The target is a DUF222 domain-containing protein from Pseudonocardia.

Target sequence: MSPSTNQPLLTPRHLAMLRAVAAGRGEALCGCEPDLLIDGRFCDHLATHELFHAGLIITAEPGPIGRRVAADITDIGRQALTVA

Starting nanobody, numbered sequentially along the chain: QVQLVESGGGLVQAGGSLRLSCAASGITFSDYYNGWYRQAPGKERELVAGITPGIGFTYYADSVKGRFTISRDNAKNTVYLQMNSLKPEDTAVYYCAAKDNPRGEYDYWGQGTQVTVSS

The two are predicted to dock like this:
């Protein structure tokens, strides 16, 4: 673990997912732990959970379990892309 | 019932440092967005720094980047703001806040702690 910063490390996978969501290519499958789809394909579940839990991505609107809605990047998520 | 208690404020000369603490009871900070806000007389309250739940991604206002560092000690249920290279413009009441929704309003606020930076 690098001692050079207090910032938690975002992996290349996290950054790729954030960039795709920022580009409008993301959908969320609503639920207690939303899933993320990029171009219609499910993303890694752990990475998805980490991005939603930290609030770097969010559903564009609320929906019942199983509904597909757009995924949006948040202001915090945009900051994460700028730092990377 | 939720309480947020700030401490560590005071008077310091420009260029100096202070460390603010915010201890929580009634919630677990690692499940919340925690933020430090400040309000100077005649100004609106503004975000200074924040830390997200879980992995703890940190974010800062442009005016404090490189000078301030937010951190969280989960064992003590406490969030810190390390303030270095303080300027008179940093003079304000500093508030700790917590929310459980990235887009929602902050649900819980501390009483505030005064920070005064003399030239």
């Amino acid at each position: 673990m690098s001692p050079s910063t207090n910032q938690p490390l975002l992996t290349p996978r996290h950054l790729a997912m954030l960039r795709a969501v920022a580009a409008g290519r993301g959908e969320a499958l609503c639920g207690c732990e939303p899933d993320l789809l990029i171009d219609g394909r499910f993303c890694d579940h752990l990475a998805t959970h980490e991005l939603f839990h930290a609030g770097l991505i969010i559903t564009a609107e609320p929906g019942p379990i199983g509904r597909r809605v757009a995924a949006d990047i948040t202001d915090i998520g945009r900051q994460a892309l700028t730092v990377a | 019932q939720v309480q947020l208690v700030e401490s560590g404020g005071g008077l310091v000369q420009a260029g100096g440092s202070l460390r603010l603490s915010c201890a929580a009871s009634g919630i677990t900070f690692s499940d919340y967005y925690n933020g430090w806000y400040r309000q100077a007389p005649g100004k609106e309250r503004e975000l200074v720094a924040g830390i997200t739940p879980g992995i703890g991604f940190t974010y800062y206002a442009d005016s404090v980047k490189g000078r301030f560092t937010i951190s969280r000690d989960n064992a003590k249920n406490t969030v810190y703001l390390q303030m270095n290279s303080l300027k008179p413009e940093d003079t304000a009441v500093y508030y700790c806040a917590a929310k459980d929704n990235p887009r929602g309003e902050y649900d819980y606020w501390g009483q505030g702690t005064q920070v005064t930076v003399s030239s």

All structures and outcomes described here are computed predictions, not laboratory measurements.

Q: Thr52, in the binder's CDR2 loop, rests against target Ala54 and Ile76. What does T52N do?

A: The variant is expected to be a weaker binder than the start, which remains the running best. It has no reliable pose, but asparagine is probably too polar to replace threonine's methyl group beside these nonpolar residues.

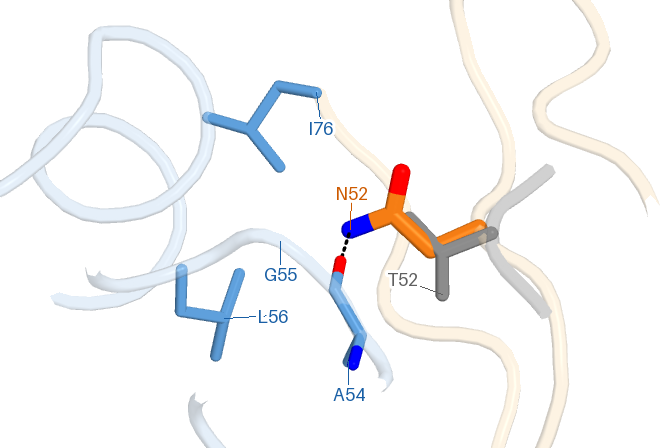
T52N near target Ala54 and Ile76, with the old side chain gray, the new one orange and target residues blue. Throughout, dashed lines are the polar contacts of just the one model drawn; the text follows the consensus of the predictions, so the two can differ.

Q: Binder Tyr59 in CDR2 lies against target Ile76. How does Y59G fare?

A: A weaker binder is expected, with no dependable placement on the target. Glycine removes the ring covering Ile76 and loosens the backbone, and either effect could matter.

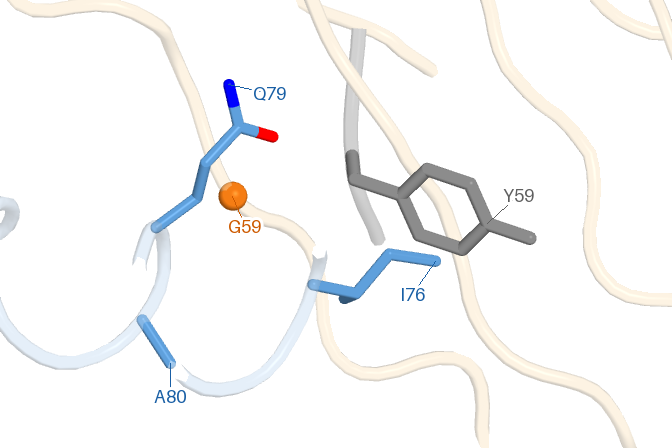
Y59G beside target Ile76, Gln79 and Ala80.

Q: Binder Thr58 in CDR2 hydrogen-bonds to target Gln7. What follows from T58K?

A: Binding is predicted to weaken. The new contacts are uncertain, but long, charged lysine may be unable to reproduce threonine's short-range hydrogen bond.

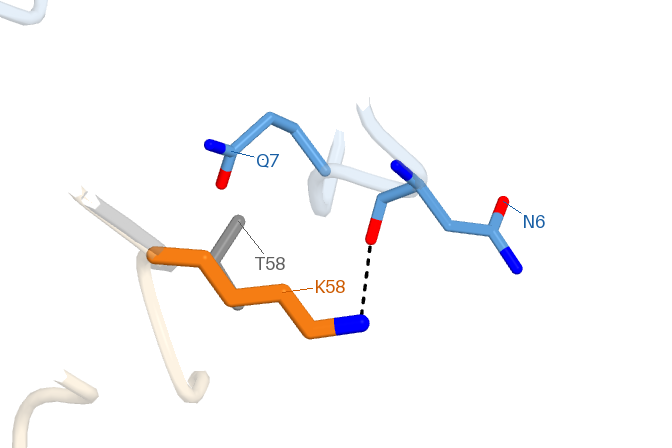
T58K beside target Asn6 and Gln7.

Q: In CDR2, Thr52 touches target Ala54 and Ile76, while Ile55 touches target Glu50 and Ala54. What about T52W with I55V?

A: This pair is expected to give a weaker binder, and no clear pose emerges. Tryptophan may crowd the site, or valine may fall short of its neighbours; their effects cannot be separated.

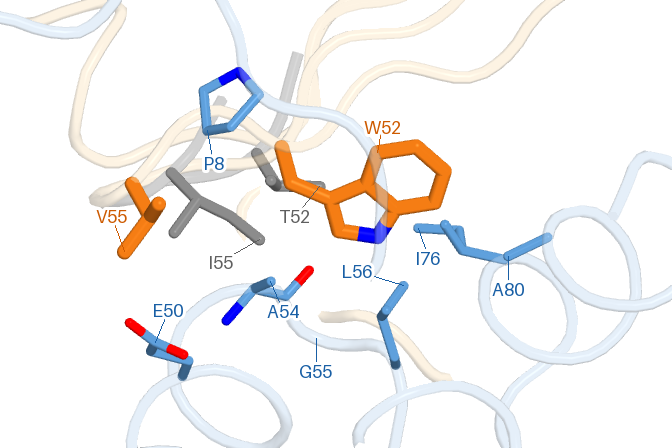
T52W and I55V near target Glu50, Ala54 and Ile76.

Q: T52A shortens the binder side chain facing target Ala54 and Ile76, and G56S replaces a CDR2 glycine that grazes target Pro8. What is their joint effect?

A: The prediction is a weaker binder, with its position unresolved. Alanine may leave a gap where threonine fitted, although serine could also contribute.

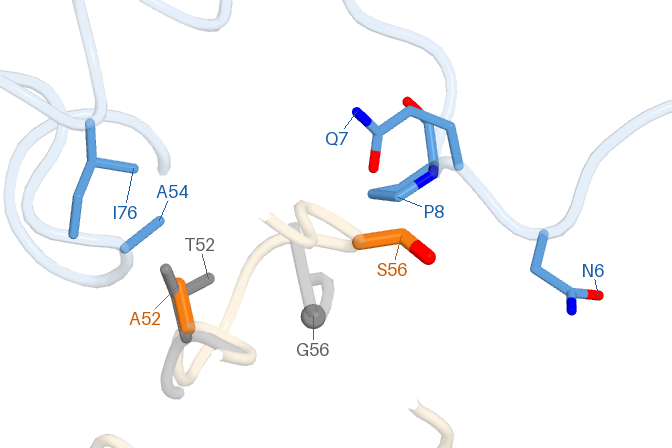
T52A and G56S laid onto the earlier pose, near target Pro8, Ala54 and Ile76.

Q: Binder Thr52 and Ile55 share target Ala54, and reach target Ile76 and Glu50 respectively. How does T52R with I55L compare?

A: It is expected to be a weaker binder than the start. There is no trustworthy pose, but a large, charged arginine against a nonpolar patch is a likelier cause than the conservative change to leucine.

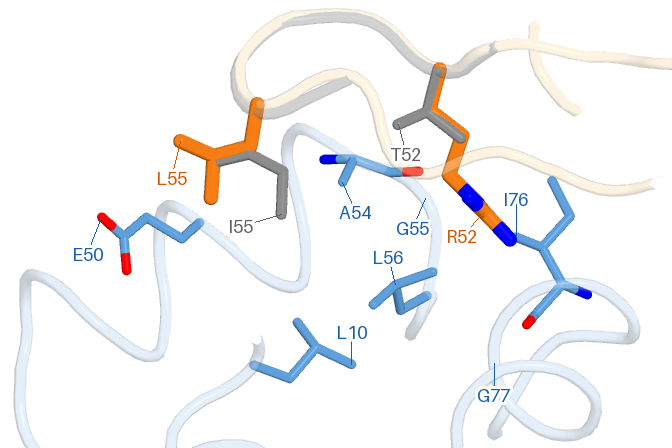
T52R and I55L laid onto the earlier pose, near target Glu50, Ala54 and Ile76.

Q: Tyr33 in CDR1 contacts target Ala54, Gly55 and Ile76, and hydrogen-bonds to the backbone of that glycine. Binder Gly56 skims target Pro8. What do Y33F and G56S do together?

A: They are expected to make a stronger binder, which becomes the running best. Phe33 keeps the packing without the hydrogen bond, and Ser56 makes no lasting target contact. Burying the tyrosine hydroxyl may have cost more than its bond repaid, or serine may steady the loop. Neither substitution can take sole credit.

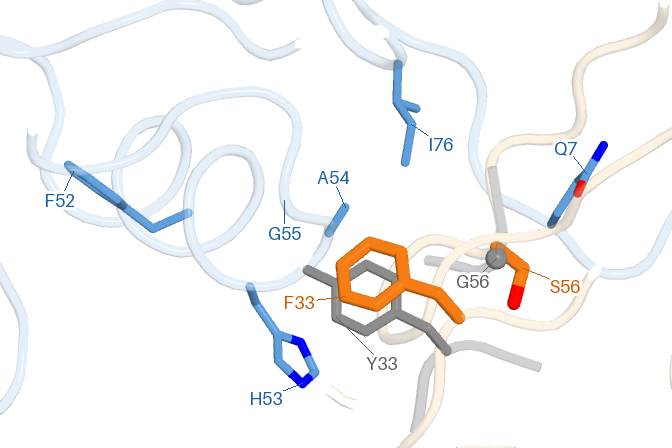
Y33F and G56S with target Gln7, Ala54, Gly55 and Ile76.

Q: In CDR2, Gly54 brushes target His53, while Phe57 nestles among target Leu10, Ile76, Gln79, Ala80 and Val83. What happens with G54T and F57L?

A: A much weaker binder is expected, with no convincing pose. Leucine may cover this largely hydrophobic surface less well than a ring, and threonine may strain a turn that suits glycine.

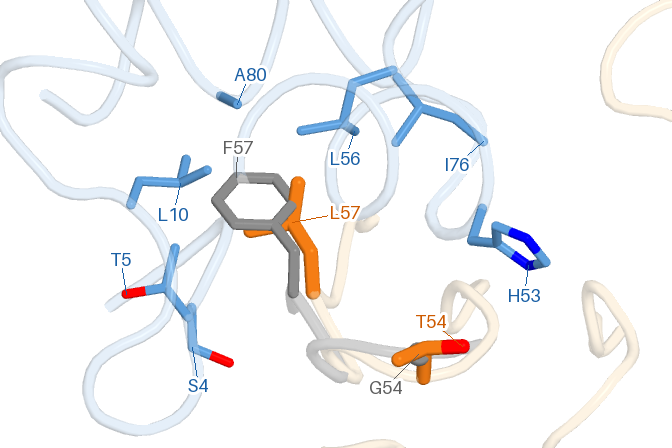
G54T and F57L with target Leu10, His53, Ile76 and Ala80.

Q: In the running best, Ile55 leans on target Leu10, Glu50 and Ala54. What does I55N do?

A: Predicted binding becomes far weaker, and the variant cannot be placed reliably. Asparagine is similar in size but polar, which suggests that this position needs a hydrophobic side chain.

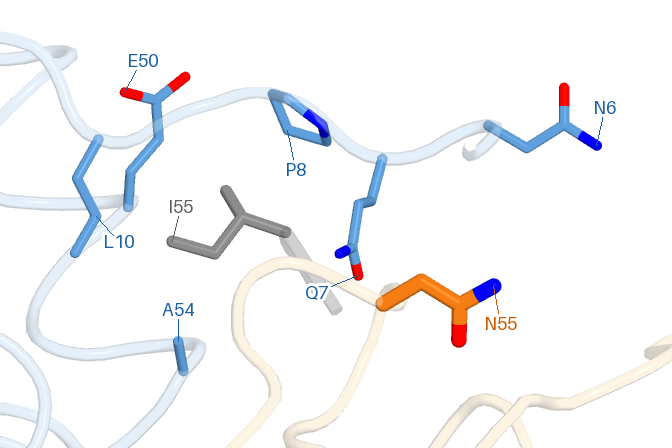
I55N laid onto the earlier pose, near target Leu10, Glu50 and Ala54.

Q: Binder Phe33 meets target Ala54, Gly55 and Ile76, and binder Phe57 spans target Leu10 and the helix from Ile76 to Val83. How does F33Y with F57A fare?

A: The variant is expected to be a far weaker binder, and its contacts are unclear. Alanine strips away a broad packing surface, plausibly the main cost, though restoring tyrosine may add to it.

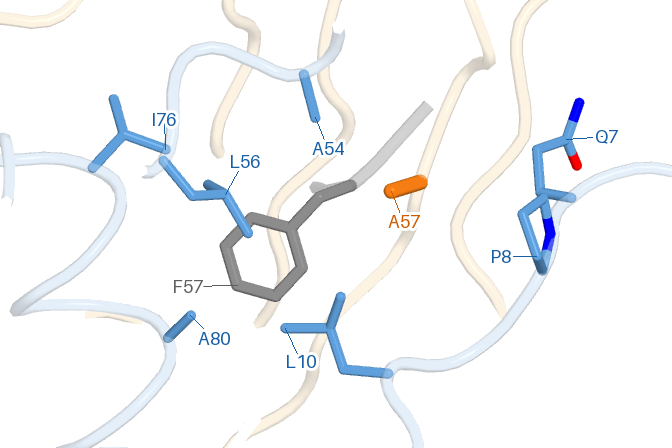
F57A near target Leu10, Ile76 and Ala80.

Q: In CDR2, Pro53 lightly touches target His53 and Ala54, and Tyr59 lies across target Ile76 and Gln79. What is the effect of P53N with Y59H?

A: Expected binding is far weaker, and no pose can be trusted. Replacing proline may loosen the loop, while the smaller, more polar histidine may cover Ile76 less well. Either or both could be responsible.

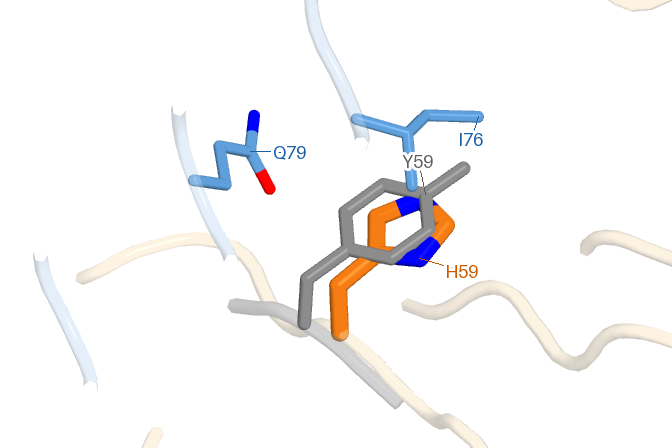
Y59H beside target Ile76 and Gln79.

Q: Binder Phe57 and Tyr59 both contact Ile76 and Gln79 on a target helix. What comes of F57N with Y59L?

A: Much weaker binding is predicted, without a settled pose. Losing both rings probably uncovers the helix face, and polar asparagine seems a poor partner for it.

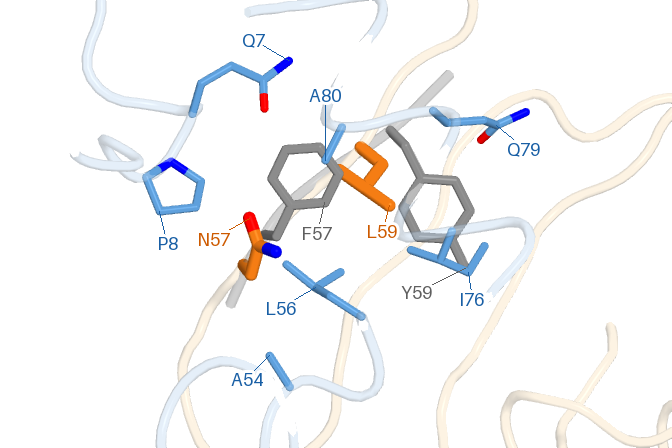
F57N and Y59L near target Ile76, Gln79 and Ala80.

Q: Binder Phe33 and Phe57 share target Ile76, the first also reaching target Ala54 and Gly55, the second Leu10, Gln79, Ala80 and Val83. How does F33L with F57Y compare?

A: It is expected to be a weaker binder than the running best, and its placement is uncertain. Leucine may fit less well than a flat ring at position 33, or the added hydroxyl at 57 may interfere; this pair alone cannot say which.

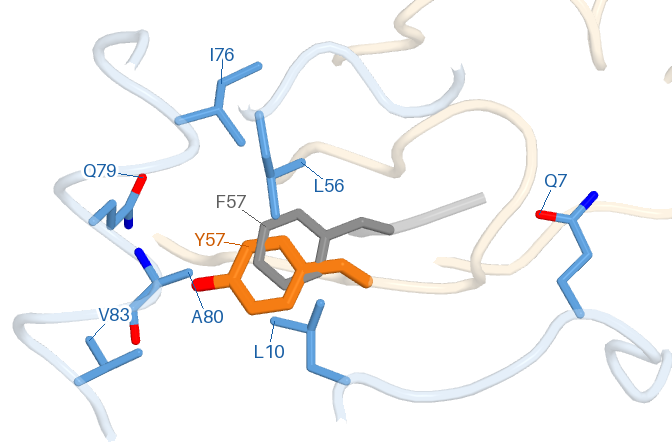
F57Y near target Leu10, Ile76, Ala80 and Val83.

Q: Binder Phe57 sits against target Leu10, Ile76, Gln79, Ala80 and Val83. What does F57Y do by itself?

A: Predicted binding is about the same, and the running best keeps Phe57. Tyr57 still meets target Leu10, Ile76 and Ala80, and hydrogen-bonds to the Ala80 backbone, while the backbone of binder Tyr60 gains a hydrogen bond to target Gln79. These bonds may offset the packing lost at Gln79 and Val83. Since tyrosine is tolerated here, F33L is the likely cause of the previous variant's decline.

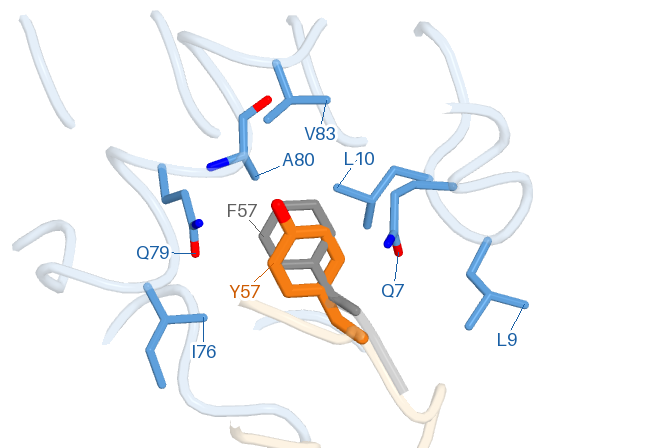
F57Y with target Leu10, Ile76, Gln79 and Ala80.

Q: Pro102, in the binder's CDR3 loop, rests on target Gly55 and Ile58. What follows from P102L?

A: The variant is expected to be a far stronger binder and becomes the running best, with Phe33 and Ser56 retained. The pose shifts, and Leu102 settles against target His49, Phe52 and His53, a helical patch whose rings plausibly suit a longer hydrophobic side chain. Binder framework residue Leu47 now reaches target Ile76, and binder Ser56 touches target Gln7 and forms a backbone-to-backbone hydrogen bond with target Pro8. In exchange, Phe33 leaves target Ala54 and Gly55, and Phe57 leaves target Leu10. The gain probably reflects both the leucine's own packing and the repositioning.

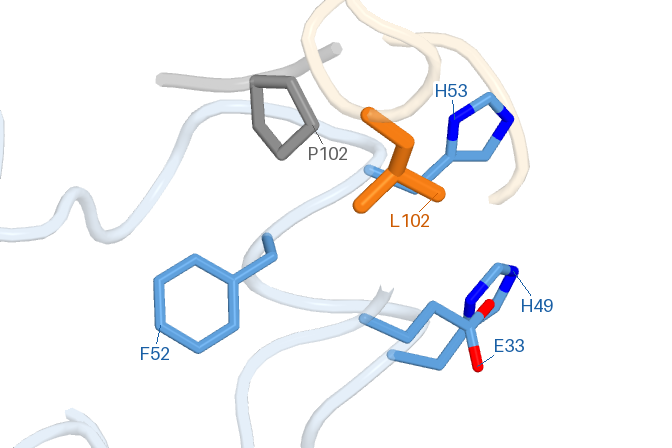
P102L with the old binder laid onto the new pose, near target His49, Phe52 and His53.

Q: Binder Ser56 contacts target Gln7 and bonds to the Pro8 backbone, while binder Phe57 covers target Ile76, Gln79, Ala80 and Val83. What happens with S56D and F57M?

A: A far weaker binder is expected. The pose moves again: Asp56 only grazes Gln7 and Pro8, without the backbone bond, and Met57 lies against target Leu10, Leu56 and Ala80. Binder Leu47 loses target Ile76, Leu102 loses target His49, and binder Asn101 loses its hydrogen bond to the backbone of target His53. Flexible methionine may hold the helix less well than a ring, and aspartate's charge may be costly to bury, but their shares are unknown.

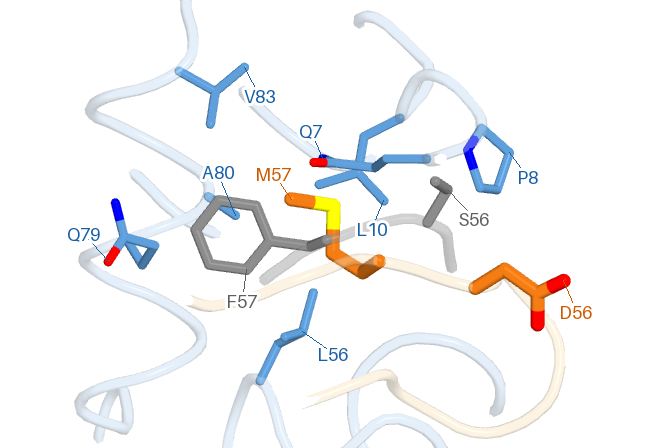
S56D and F57M with target Gln7, Pro8, Leu10, Leu56 and Ala80.

Q: In the running best, Thr52 touches target Ala54, and Ile55 touches target Leu10, Glu50 and Ala54. How does T52V with I55L fare?

A: The pair is expected to give a stronger binder, which becomes the running best. Val52 stays on Ala54. Leu55 meets target Pro8, Glu50 and Ala54, and its backbone hydrogen-bonds to target Gln7, as does that of binder Gly54. Ser56 gains contact with target Leu9, and Phe57 regains target Leu10. Valine keeps threonine's shape with a methyl in place of the hydroxyl, which may suit a nonpolar spot where variants with smaller, larger or more polar residues fared worse. Leucine may let the loop settle nearer the target's N-terminal segment. Neither substitution is tested alone.

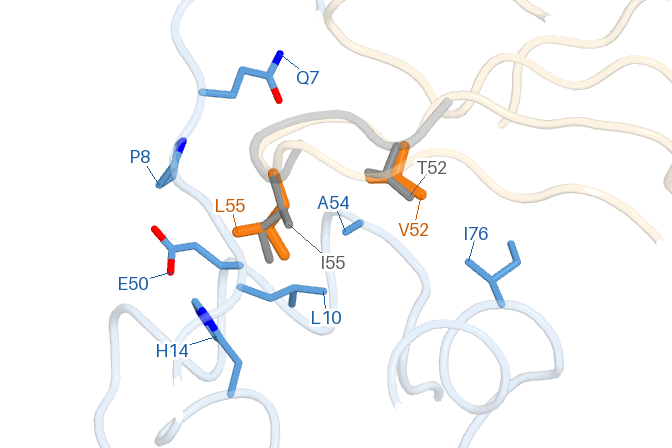
T52V and I55L with target Gln7, Pro8, Glu50 and Ala54.

The best design overall carries Y33F, T52V, I55L, G56S and P102L. It is expected to be a far stronger binder than the start, and its interface is predicted with confidence.

Final sequence: QVQLVESGGGLVQAGGSLRLSCAASGITFSDYFNGWYRQAPGKERELVAGIVPGLSFTYYADSVKGRFTISRDNAKNTVYLQMNSLKPEDTAVYYCAAKDNLRGEYDYWGQGTQVTVSS

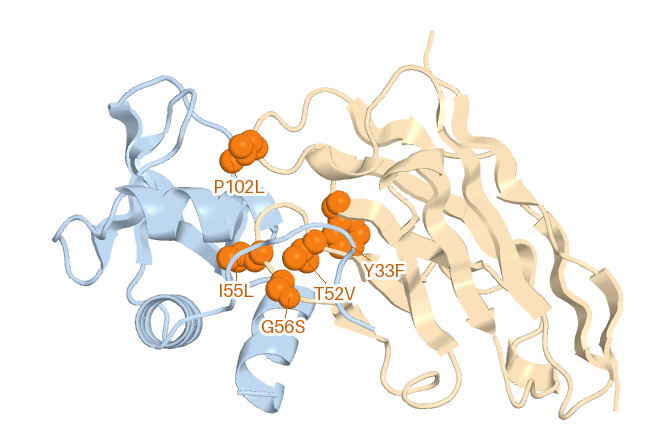
The whole final complex, with the target pale blue, the binder pale orange and the side chains that differ from the start as orange spheres.

The predictions favor a binder that covers two helical patches of this target, from His49 to Ala54 and from Ile76 to Val83, with mostly hydrophobic side chains. On the first, they favor leucine at binder position 102, the clearest single gain, along with compact valine at 52 and leucine at 55. On the second, they favor aromatic rings: phenylalanine at 33, phenylalanine or tyrosine at 57, and tyrosine at 59, supported by framework Leu47. Hydrogen bonds surround this packing, from the backbone of binder residues 54 to 56 to target Gln7 and Pro8, and from binder Asn101 to the backbone of target His53 and Ala54.

The predictions disfavor asparagine at binder positions 52 and 55, lysine at 58 and glycine at 59. On the less direct evidence of paired substitutions, they also argue against a tiny, bulky or charged residue at 52, aspartate at 56, losing the ring at 33 or 57, and replacing binder Pro53 or Gly54.